Interviewer: The target is a helix-turn-helix transcriptional regulator from Rhizobium meliloti, possibly a single domain of it: MNQQDCIERLRMRPAPRTFGHYDHNYQTISERQKEIIWLLSTGKEHQDIAEMLGICLMTVTRHLQRAKNATGCPTTTALIAHCLRRGIIQ

The starting binder is this nanobody, numbered sequentially along its chain: QVQLQESGGGLVQPGGSLRLSCAASGDISRILLLGWYRQSPGKQRELVATIDRDGNTFHVYSVKGRFTISRENAKNAWYLQMNSLKPEDTGVYYCHAGLRRGPGSWGQGTQVTVSS

A model of the two together, with the target as the first chain:
């Protein structure tokens, strides 16, 4: 995935304002998001993760923001701790 | 350039076990991350498990406790031990190497079929 494709997708798809309500599909973190969180927990930085996974940095950032939104975690540090405490990553 | 060769797939009954192998050759020092992925008919290729250079592992929820990714450093080989197999585990399994500087490398795939 090239940088331009990532940029265009972000600009063309604003987050919907109509809630997911309590369906939980909206709040479930994906396996890719868990993998990224796991890599952070092992000491990798965002740029390292992008290189390792073959995706652009904006995609890594977007996955982390969506995971924070889905879990209610205000920071990436809180997100990592949440996932470890819940056994979502190990 | 890094080449990956999968082996170990086959036909197995539900509840059975298989061990997949991924052998790497070429510029092995470029490998930063190795993952197993699978693709069922009509679906996108999905992550199954991954292991980094330090031996840290991640397994997706659907295989946790049943599958184990591992590495044998002396042989430049990675394994996926698959226990308690279910029909929904059926698919083509690929290994993927995330590489320093450049696109990652994929193996050719090995078929796993779980059927009575």
């Amino acid at each position: 995935m090239n940088q331009q494709d990532c940029i265009e997708r972000l600009r063309m798809r604003p987050a919907p304002r109509t809630f997911g309500h309590y369906d939980h599909n909206y709040q479930t973190i994906s396996e890719r998001q868990k993998e990224i969180i796991w890599l952070l927990s092992t000491g990798k930085e965002h740029q390292d993760i992008a290189e390792m996974l073959g995706i652009c940095l904006m995609t890594v950032t977007r996955h982390l923001q969506r995971a924070k939104n889905a879990t209610g975690c205000p920071t990436t540090t809180a997100l990592i701790a949440h996932c470890l405490r819940r056994g979502i990553i190990q | 350039q890094v080449q990956l060769q999968e082996s170990g797939g086959g036909l197995v009954q539900p509840g059975g076990s298989l061990r997949l192998s991924c052998a790497a050759s070429g510029d092995i020092s470029r490998i930063l991350l190795l993952g197993w992925y699978r693709q069922s008919p009509g679906k996108q290729r999905e992550l199954v498990a991954t292991i980094d250079r330090d031996g840290n592992t991640f397994h997706v929820y659907s295989v946790k406790g049943r599958f184990t990714i591992s590495r044998e450093n002396a042989k430049n080989a990675w394994y996926l031990q698959m226990n308690s197999l279910k029909p929904e585990d059926t698919g083509v399994y690929y290994c993927h190497a995330g590489l320093r500087r450049g696109p990652g490398s994929w193996g050719q795939g090995t078929q796993v079929t779980v059927s009575s």

Designer: All structures and binding effects here are a model's educated guesses, computed and never measured.

Interviewer: The binder's Thr50, in CDR2, rests against the target's Glu35 and Trp38. Would Thr50→Arg be worth keeping for predicted binding?

Designer: Not especially; predicted binding barely changes, so the starting design remains the template. Arg50 keeps the Trp38 contact and forms a salt bridge with Glu35, but brings its positive charge near the target's Arg32. The binder's Phe58 also loses contact with Glu35, and its Tyr61 loses a backbone hydrogen bond to the target's Glu31. Gains and costs may cancel.

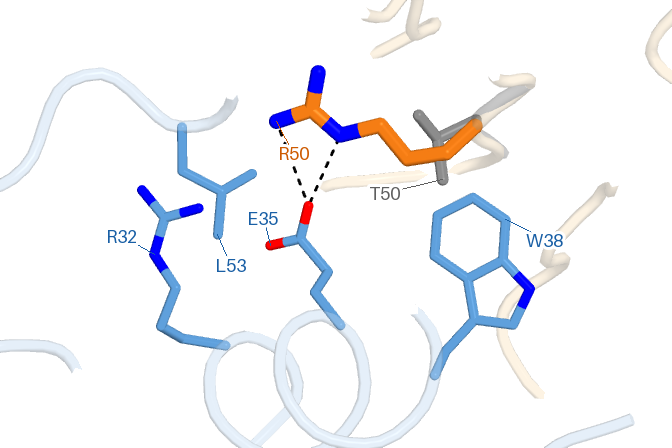
Thr50→Arg near the target's Arg32, Glu35 and Trp38, with the old side chain gray, the new one orange and target residues blue. Each close-up shows one of several predicted models, with close polar atoms joined by dashes; only those that persist from model to model count as bonds in the text.

Interviewer: The binder's Leu34, in CDR1, has no steady contact with the target. Is Leu34→Ile predicted to bind better, worse or the same?

Designer: Better, and it becomes the template. Ile34 makes no steady contact either, so the contacts don't explain the gain. Its branching close to the backbone might help position the neighboring residues.

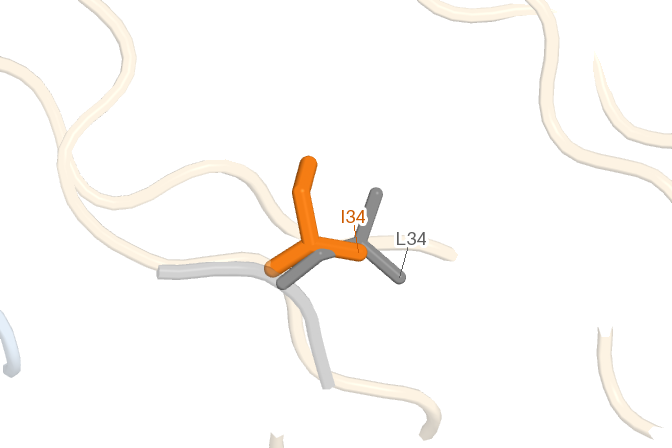
Leu34→Ile, with no target residue close enough to draw.

Interviewer: Next door, the binder's Leu33 lies against the target's Trp38 and Met52. Is the modelled effect of Leu33→Glu on affinity enhancing, neutral or detrimental?

Designer: Strongly detrimental. The variant can't be placed on the target with confidence. A carboxylate probably pays heavily for giving up water beside those nonpolar side chains.

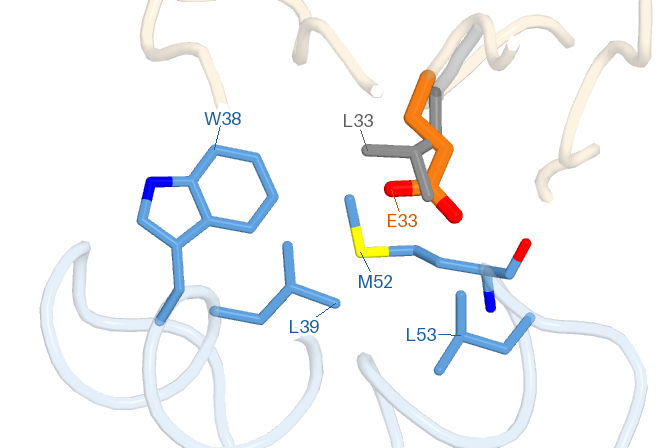
Leu33→Glu, laid onto the earlier pose, beside the target's Trp38, Leu39 and Met52.

Interviewer: In CDR2, the binder's Asn56 sits against the target's Trp38 and Thr42. Does Asn56→Met make the predicted association less stable?

Designer: Yes, much less. Met56 only grazes Trp38, Thr42 and the target's Gln90, and the binder's Leu32 loses a contact with the target's Glu51. The longer, flexible side chain seems to fit less snugly than asparagine.

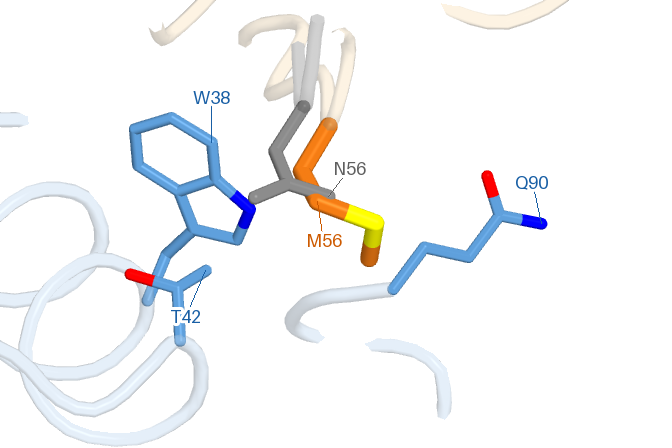
Asn56→Met with the target's Trp38, Thr42 and Gln90.

Interviewer: The binder's Asp52, also in CDR2, forms a salt bridge with the target's Lys44. Does predicted binding survive Asp52→Ile intact?

Designer: Yes, and it improves, so Ile52 joins Ile34 in the template. The salt bridge is gone, but isoleucine nestles against the target's Trp38, Thr42 and Met52. Covering that largely nonpolar patch is probably worth more than a charge pair that must compete with water.

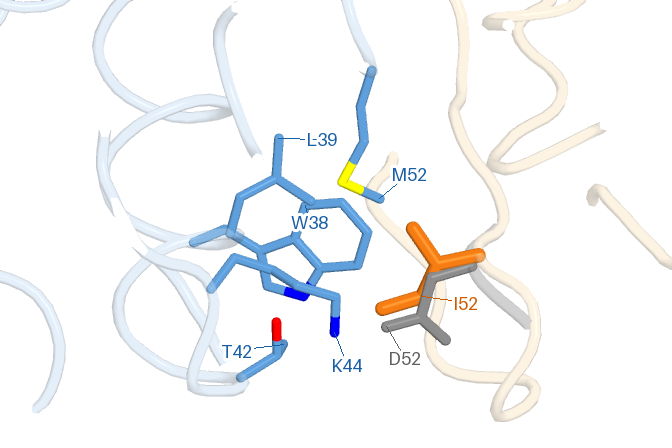
Asp52→Ile among the target's Trp38, Thr42, Lys44 and Met52.

Interviewer: The binder's Ile31, in CDR1, doesn't consistently touch the target. Would adopting Ile31→Val pay off in the predictions?

Designer: Not really; expected binding hardly moves, and the template keeps Ile31. Valine also stays clear of the target, so trimming one carbon presumably costs the interface little.

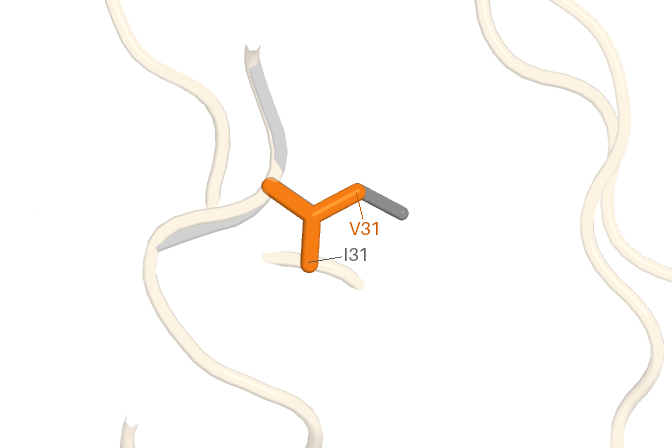
Ile31→Val, with no target residue near enough to show.

Interviewer: The binder's Phe58, in CDR2, lies across Lys34, Glu35 and Trp38 on a target helix. How does Phe58→Leu compare with the template for predicted binding?

Designer: Far worse, with no reliable binding arrangement. Leucine is hydrophobic too, so that property alone appears insufficient. The broad, flat ring may be needed to cover this stretch of helix.

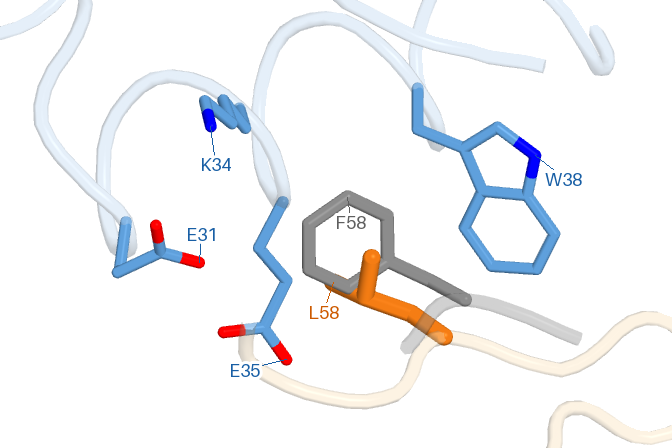
Phe58→Leu near the target's Lys34, Glu35 and Trp38.

Interviewer: Back to the binder's Asn56, against the target's Trp38 and Thr42. How would you classify the computed effect of Asn56→Leu on affinity?

Designer: Neutral, so Asn56 stays. Leucine touches Thr42 but no longer Trp38, and the binder's Thr57 loses its backbone hydrogen bond to Trp38. Meanwhile the binder's Asp54 gains a salt bridge with the target's Lys44, which may compensate. Leucine's resemblance to asparagine in shape could be why it is tolerated where methionine is not.

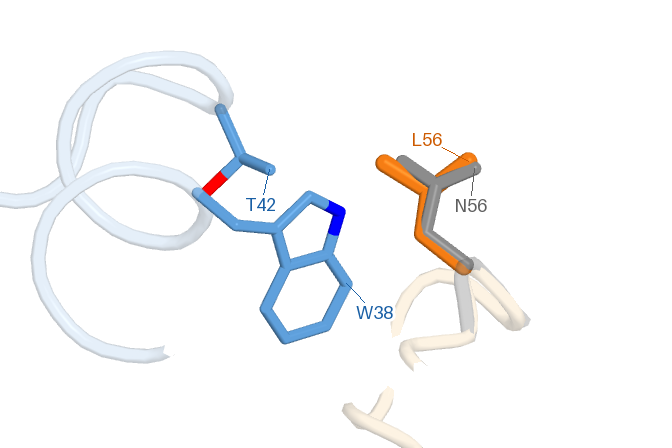
Asn56→Leu beside the target's Trp38 and Thr42.

Interviewer: In CDR3, the binder's Gly98 just brushes the target's Met52. Is Gly98→Tyr expected to destabilize the association?

Designer: Yes, severely; no trustworthy pose emerges. There may be no room for a ring, or the loop may rely on backbone angles that glycine adopts most easily.

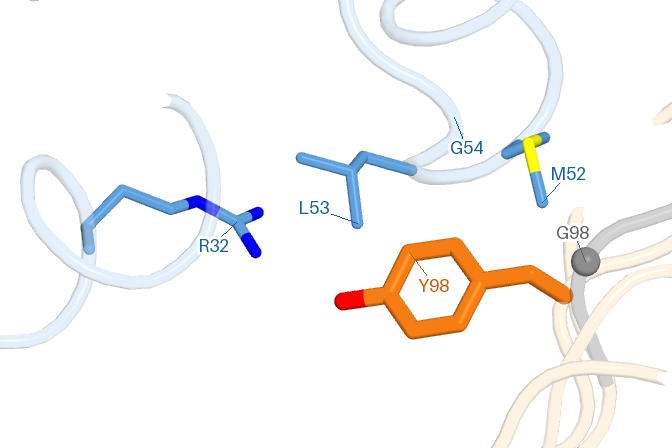
Gly98→Tyr near the target's Arg32, Met52 and Leu53.

Interviewer: The template's Ile52 contacts the target's Trp38, Thr42 and Met52. Does modelled binding come through Ile52→Thr intact?

Designer: No, it weakens greatly. Threonine keeps only the Trp38 contact. The binder's Asp54 picks up a salt bridge with the target's Lys44, but that doesn't rescue it. A shorter, more polar side chain probably leaves the patch poorly covered.

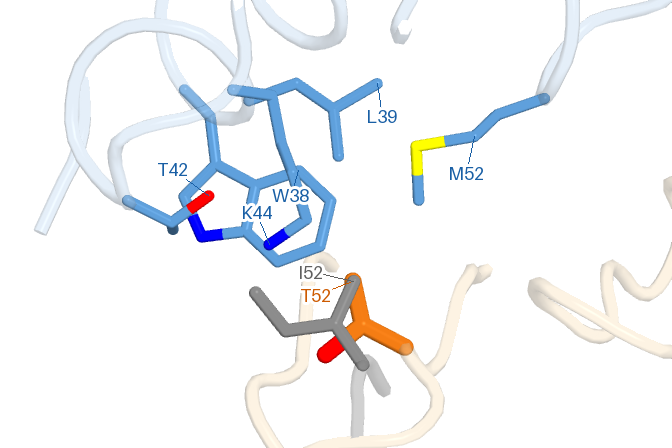
Ile52→Thr with the target's Trp38, Thr42, Lys44 and Met52.

Interviewer: In the current template, the binder's Leu33 leans on the target's Met52. Would Leu33→Tyr be worth keeping, going by predicted binding?

Designer: No, predicted binding declines sharply, and the way the two proteins meet becomes uncertain. Taken with the glutamate variant, this suggests a site suited to a moderate-sized aliphatic side chain, with little tolerance for charge or a bulky ring.

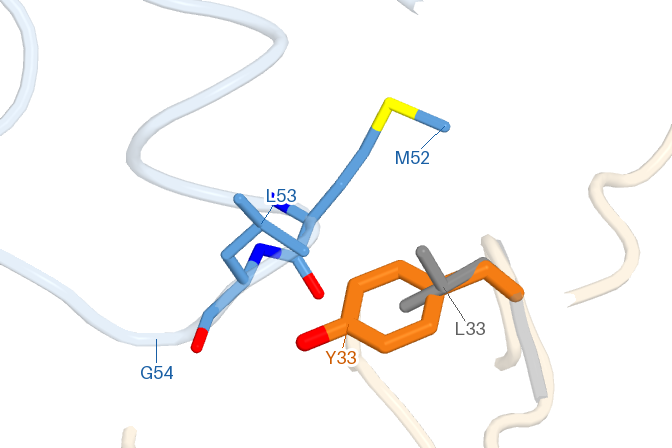
Leu33→Tyr, laid onto the earlier pose, near the target's Met52 and Leu53.

Interviewer: The binder's Thr50 now hydrogen-bonds to the target's Glu35 and touches its Trp38. Is Thr50→Asn better, worse or the same for predicted binding?

Designer: Much worse. Asparagine keeps both interactions, so its own contacts don't explain the drop. Elsewhere, a hydrogen bond between the binder's framework Tyr37 and the target's Arg32 disappears, which may contribute.

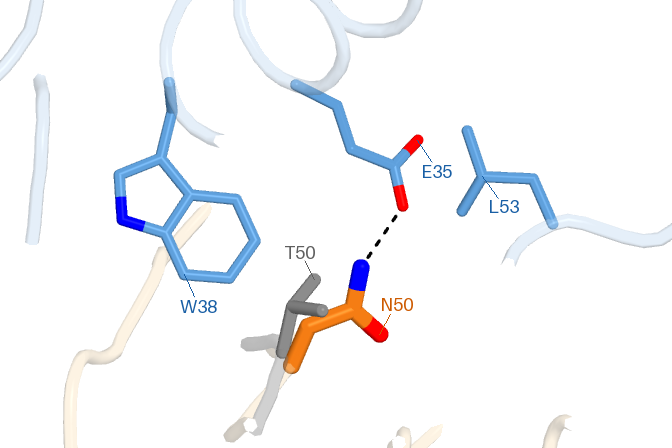
Thr50→Asn beside the target's Glu35, Trp38 and Leu53.

Interviewer: The binder's Asp54, in CDR2, has no steady partner on the target in the template. Is Asp54→Glu enhancing, neutral or detrimental for predicted affinity?

Designer: Enhancing, and the template now carries Glu54 alongside Ile34 and Ile52. Glutamate forms a salt bridge with Lys44, in a target loop. Its extra methylene probably lets the charge reach the lysine while Ile52 stays on its patch.

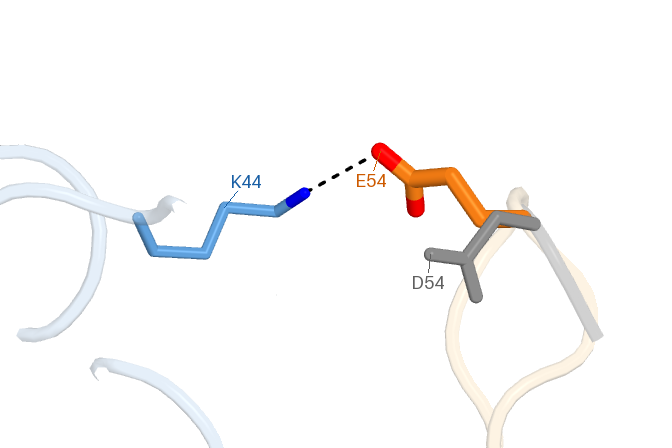
Asp54→Glu with the target's Lys44.

Interviewer: The binder's Gly104, in CDR3, makes no lasting contact with the target. Does Gly104→Ala make the modelled complex less stable?

Designer: No, predicted stability is about the same, and Gly104 stays. Alanine makes no lasting contact either, and the loop apparently has room for a methyl group here.

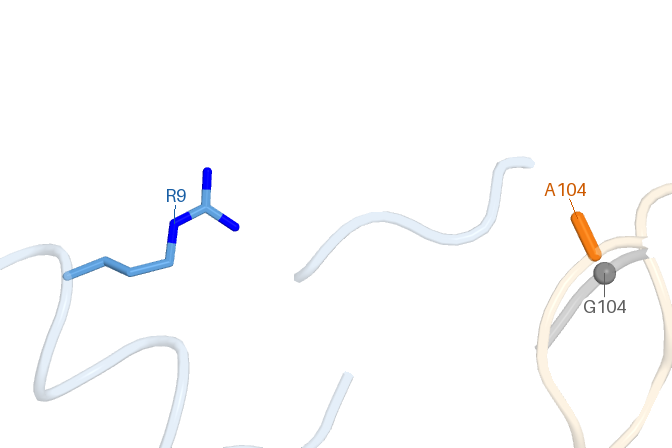
Gly104→Ala, with the target's Arg9 drawn.

Interviewer: Return to the binder's Gly98, at the edge of the target's Met52. Does predicted binding hold up under Gly98→Leu?

Designer: No, it falls steeply, and the model finds no convincing placement. Since tyrosine behaves likewise, the trouble probably goes beyond aromatic rings. Crowding and a disturbed loop backbone both remain plausible.

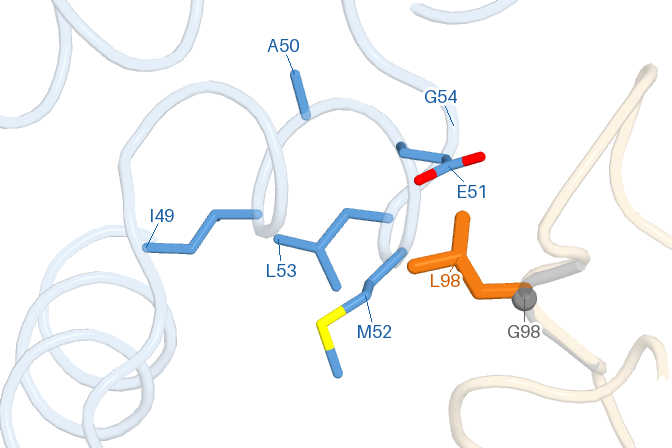
Gly98→Leu, laid onto the earlier pose, near the target's Glu51, Met52 and Leu53.

Interviewer: The template has Asn56 against the target's Trp38 and Thr42. Would Asn56→Phe be a mutation to keep for predicted binding?

Designer: No, expected binding declines a great deal. The binder takes a different pose, with Phe56 on the target's Lys34, Glu35 and Trp38, the surface the binder's Phe58 covers in the template. The ring may fit too poorly at the original site to preserve that arrangement.

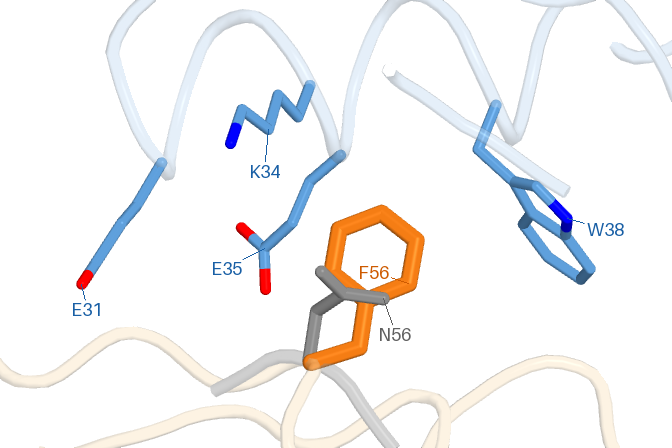
Asn56→Phe, with the old binder laid onto the new pose, by the target's Lys34, Glu35 and Trp38.

Interviewer: The binder's Pro103, in CDR3, has no consistent target contact. Where does Pro103→Leu stand against the template for predicted binding?

Designer: About the same, so the template is unchanged. Leucine finds no steady partner, and proline's rigidity seems dispensable here.

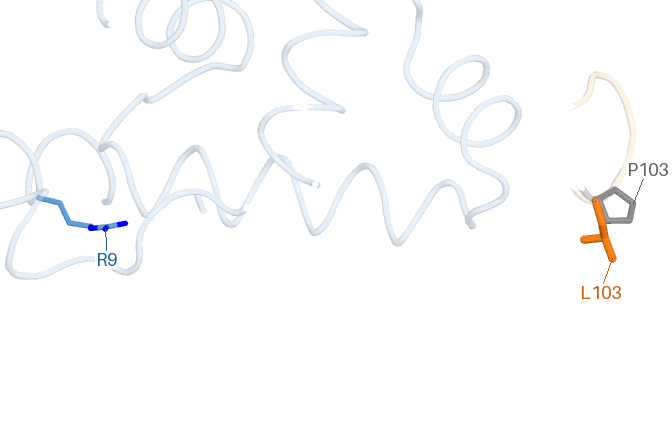
Pro103→Leu, with the target's Arg9 drawn.

Interviewer: Consider again the binder's Ile52, on the target's Trp38, Thr42 and Met52. How do you classify Ile52→Val for computed affinity?

Designer: Detrimental. Valine holds on to Trp38 and Met52 but loses Thr42. Threonine, similar in size but polar, brings a larger predicted drop, so both nonpolar character and isoleucine's extra reach appear to matter.

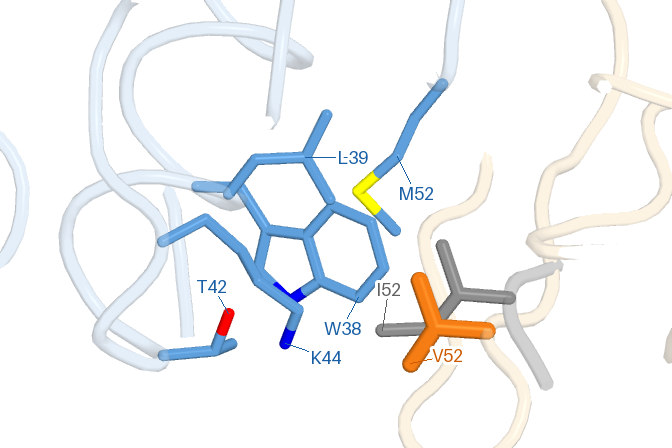
Ile52→Val among the target's Trp38, Thr42 and Met52.

Interviewer: Which design comes out best overall?

Designer: The one carrying Leu34→Ile + Asp52→Ile + Asp54→Glu. It is predicted to bind far better than the starting nanobody, with a confidently modelled interface. Its sequence is: QVQLQESGGGLVQPGGSLRLSCAASGDISRILLIGWYRQSPGKQRELVATIIREGNTFHVYSVKGRFTISRENAKNAWYLQMNSLKPEDTGVYYCHAGLRRGPGSWGQGTQVTVSS

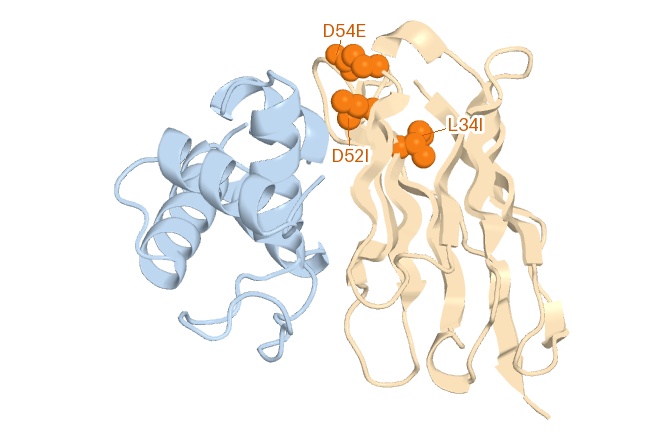
The whole final complex, with the target pale blue, the binder pale orange and side chains that differ from the start as orange spheres.

Interviewer: What does this target want from a binder?

Designer: The predictions favor close coverage of the target's helical surface around Trp38 and Met52. On the binder, that means isoleucine at 52, phenylalanine at 58 and leucine at 33. They also favor glutamate at 54 to pair with the target's Lys44, and isoleucine at 34, whose benefit appears indirect. Threonine suits binder position 50 and asparagine suits 56; arginine and leucine, respectively, are tolerated there without gain.

Other modelled contacts, not probed by mutation, complete the interface. The binder's Leu32 touches the target's Glu51 and Met52, and its framework Leu47 and Val60 touch Glu35 and Glu31, respectively. The binder's Tyr37 hydrogen-bonds to Arg32, while its Thr57, Tyr61 and Arg101 make backbone hydrogen bonds to Trp38, Glu31 and Glu51, in that order.

On the binder, the predictions argue against shorter or polar residues at 52, leucine at 58, glutamate or tyrosine at 33, asparagine at 50, methionine or phenylalanine at 56, and bulky replacements for Gly98. The mutations at 31, 103 and 104, which make no steady target contact, leave predicted binding about where it is.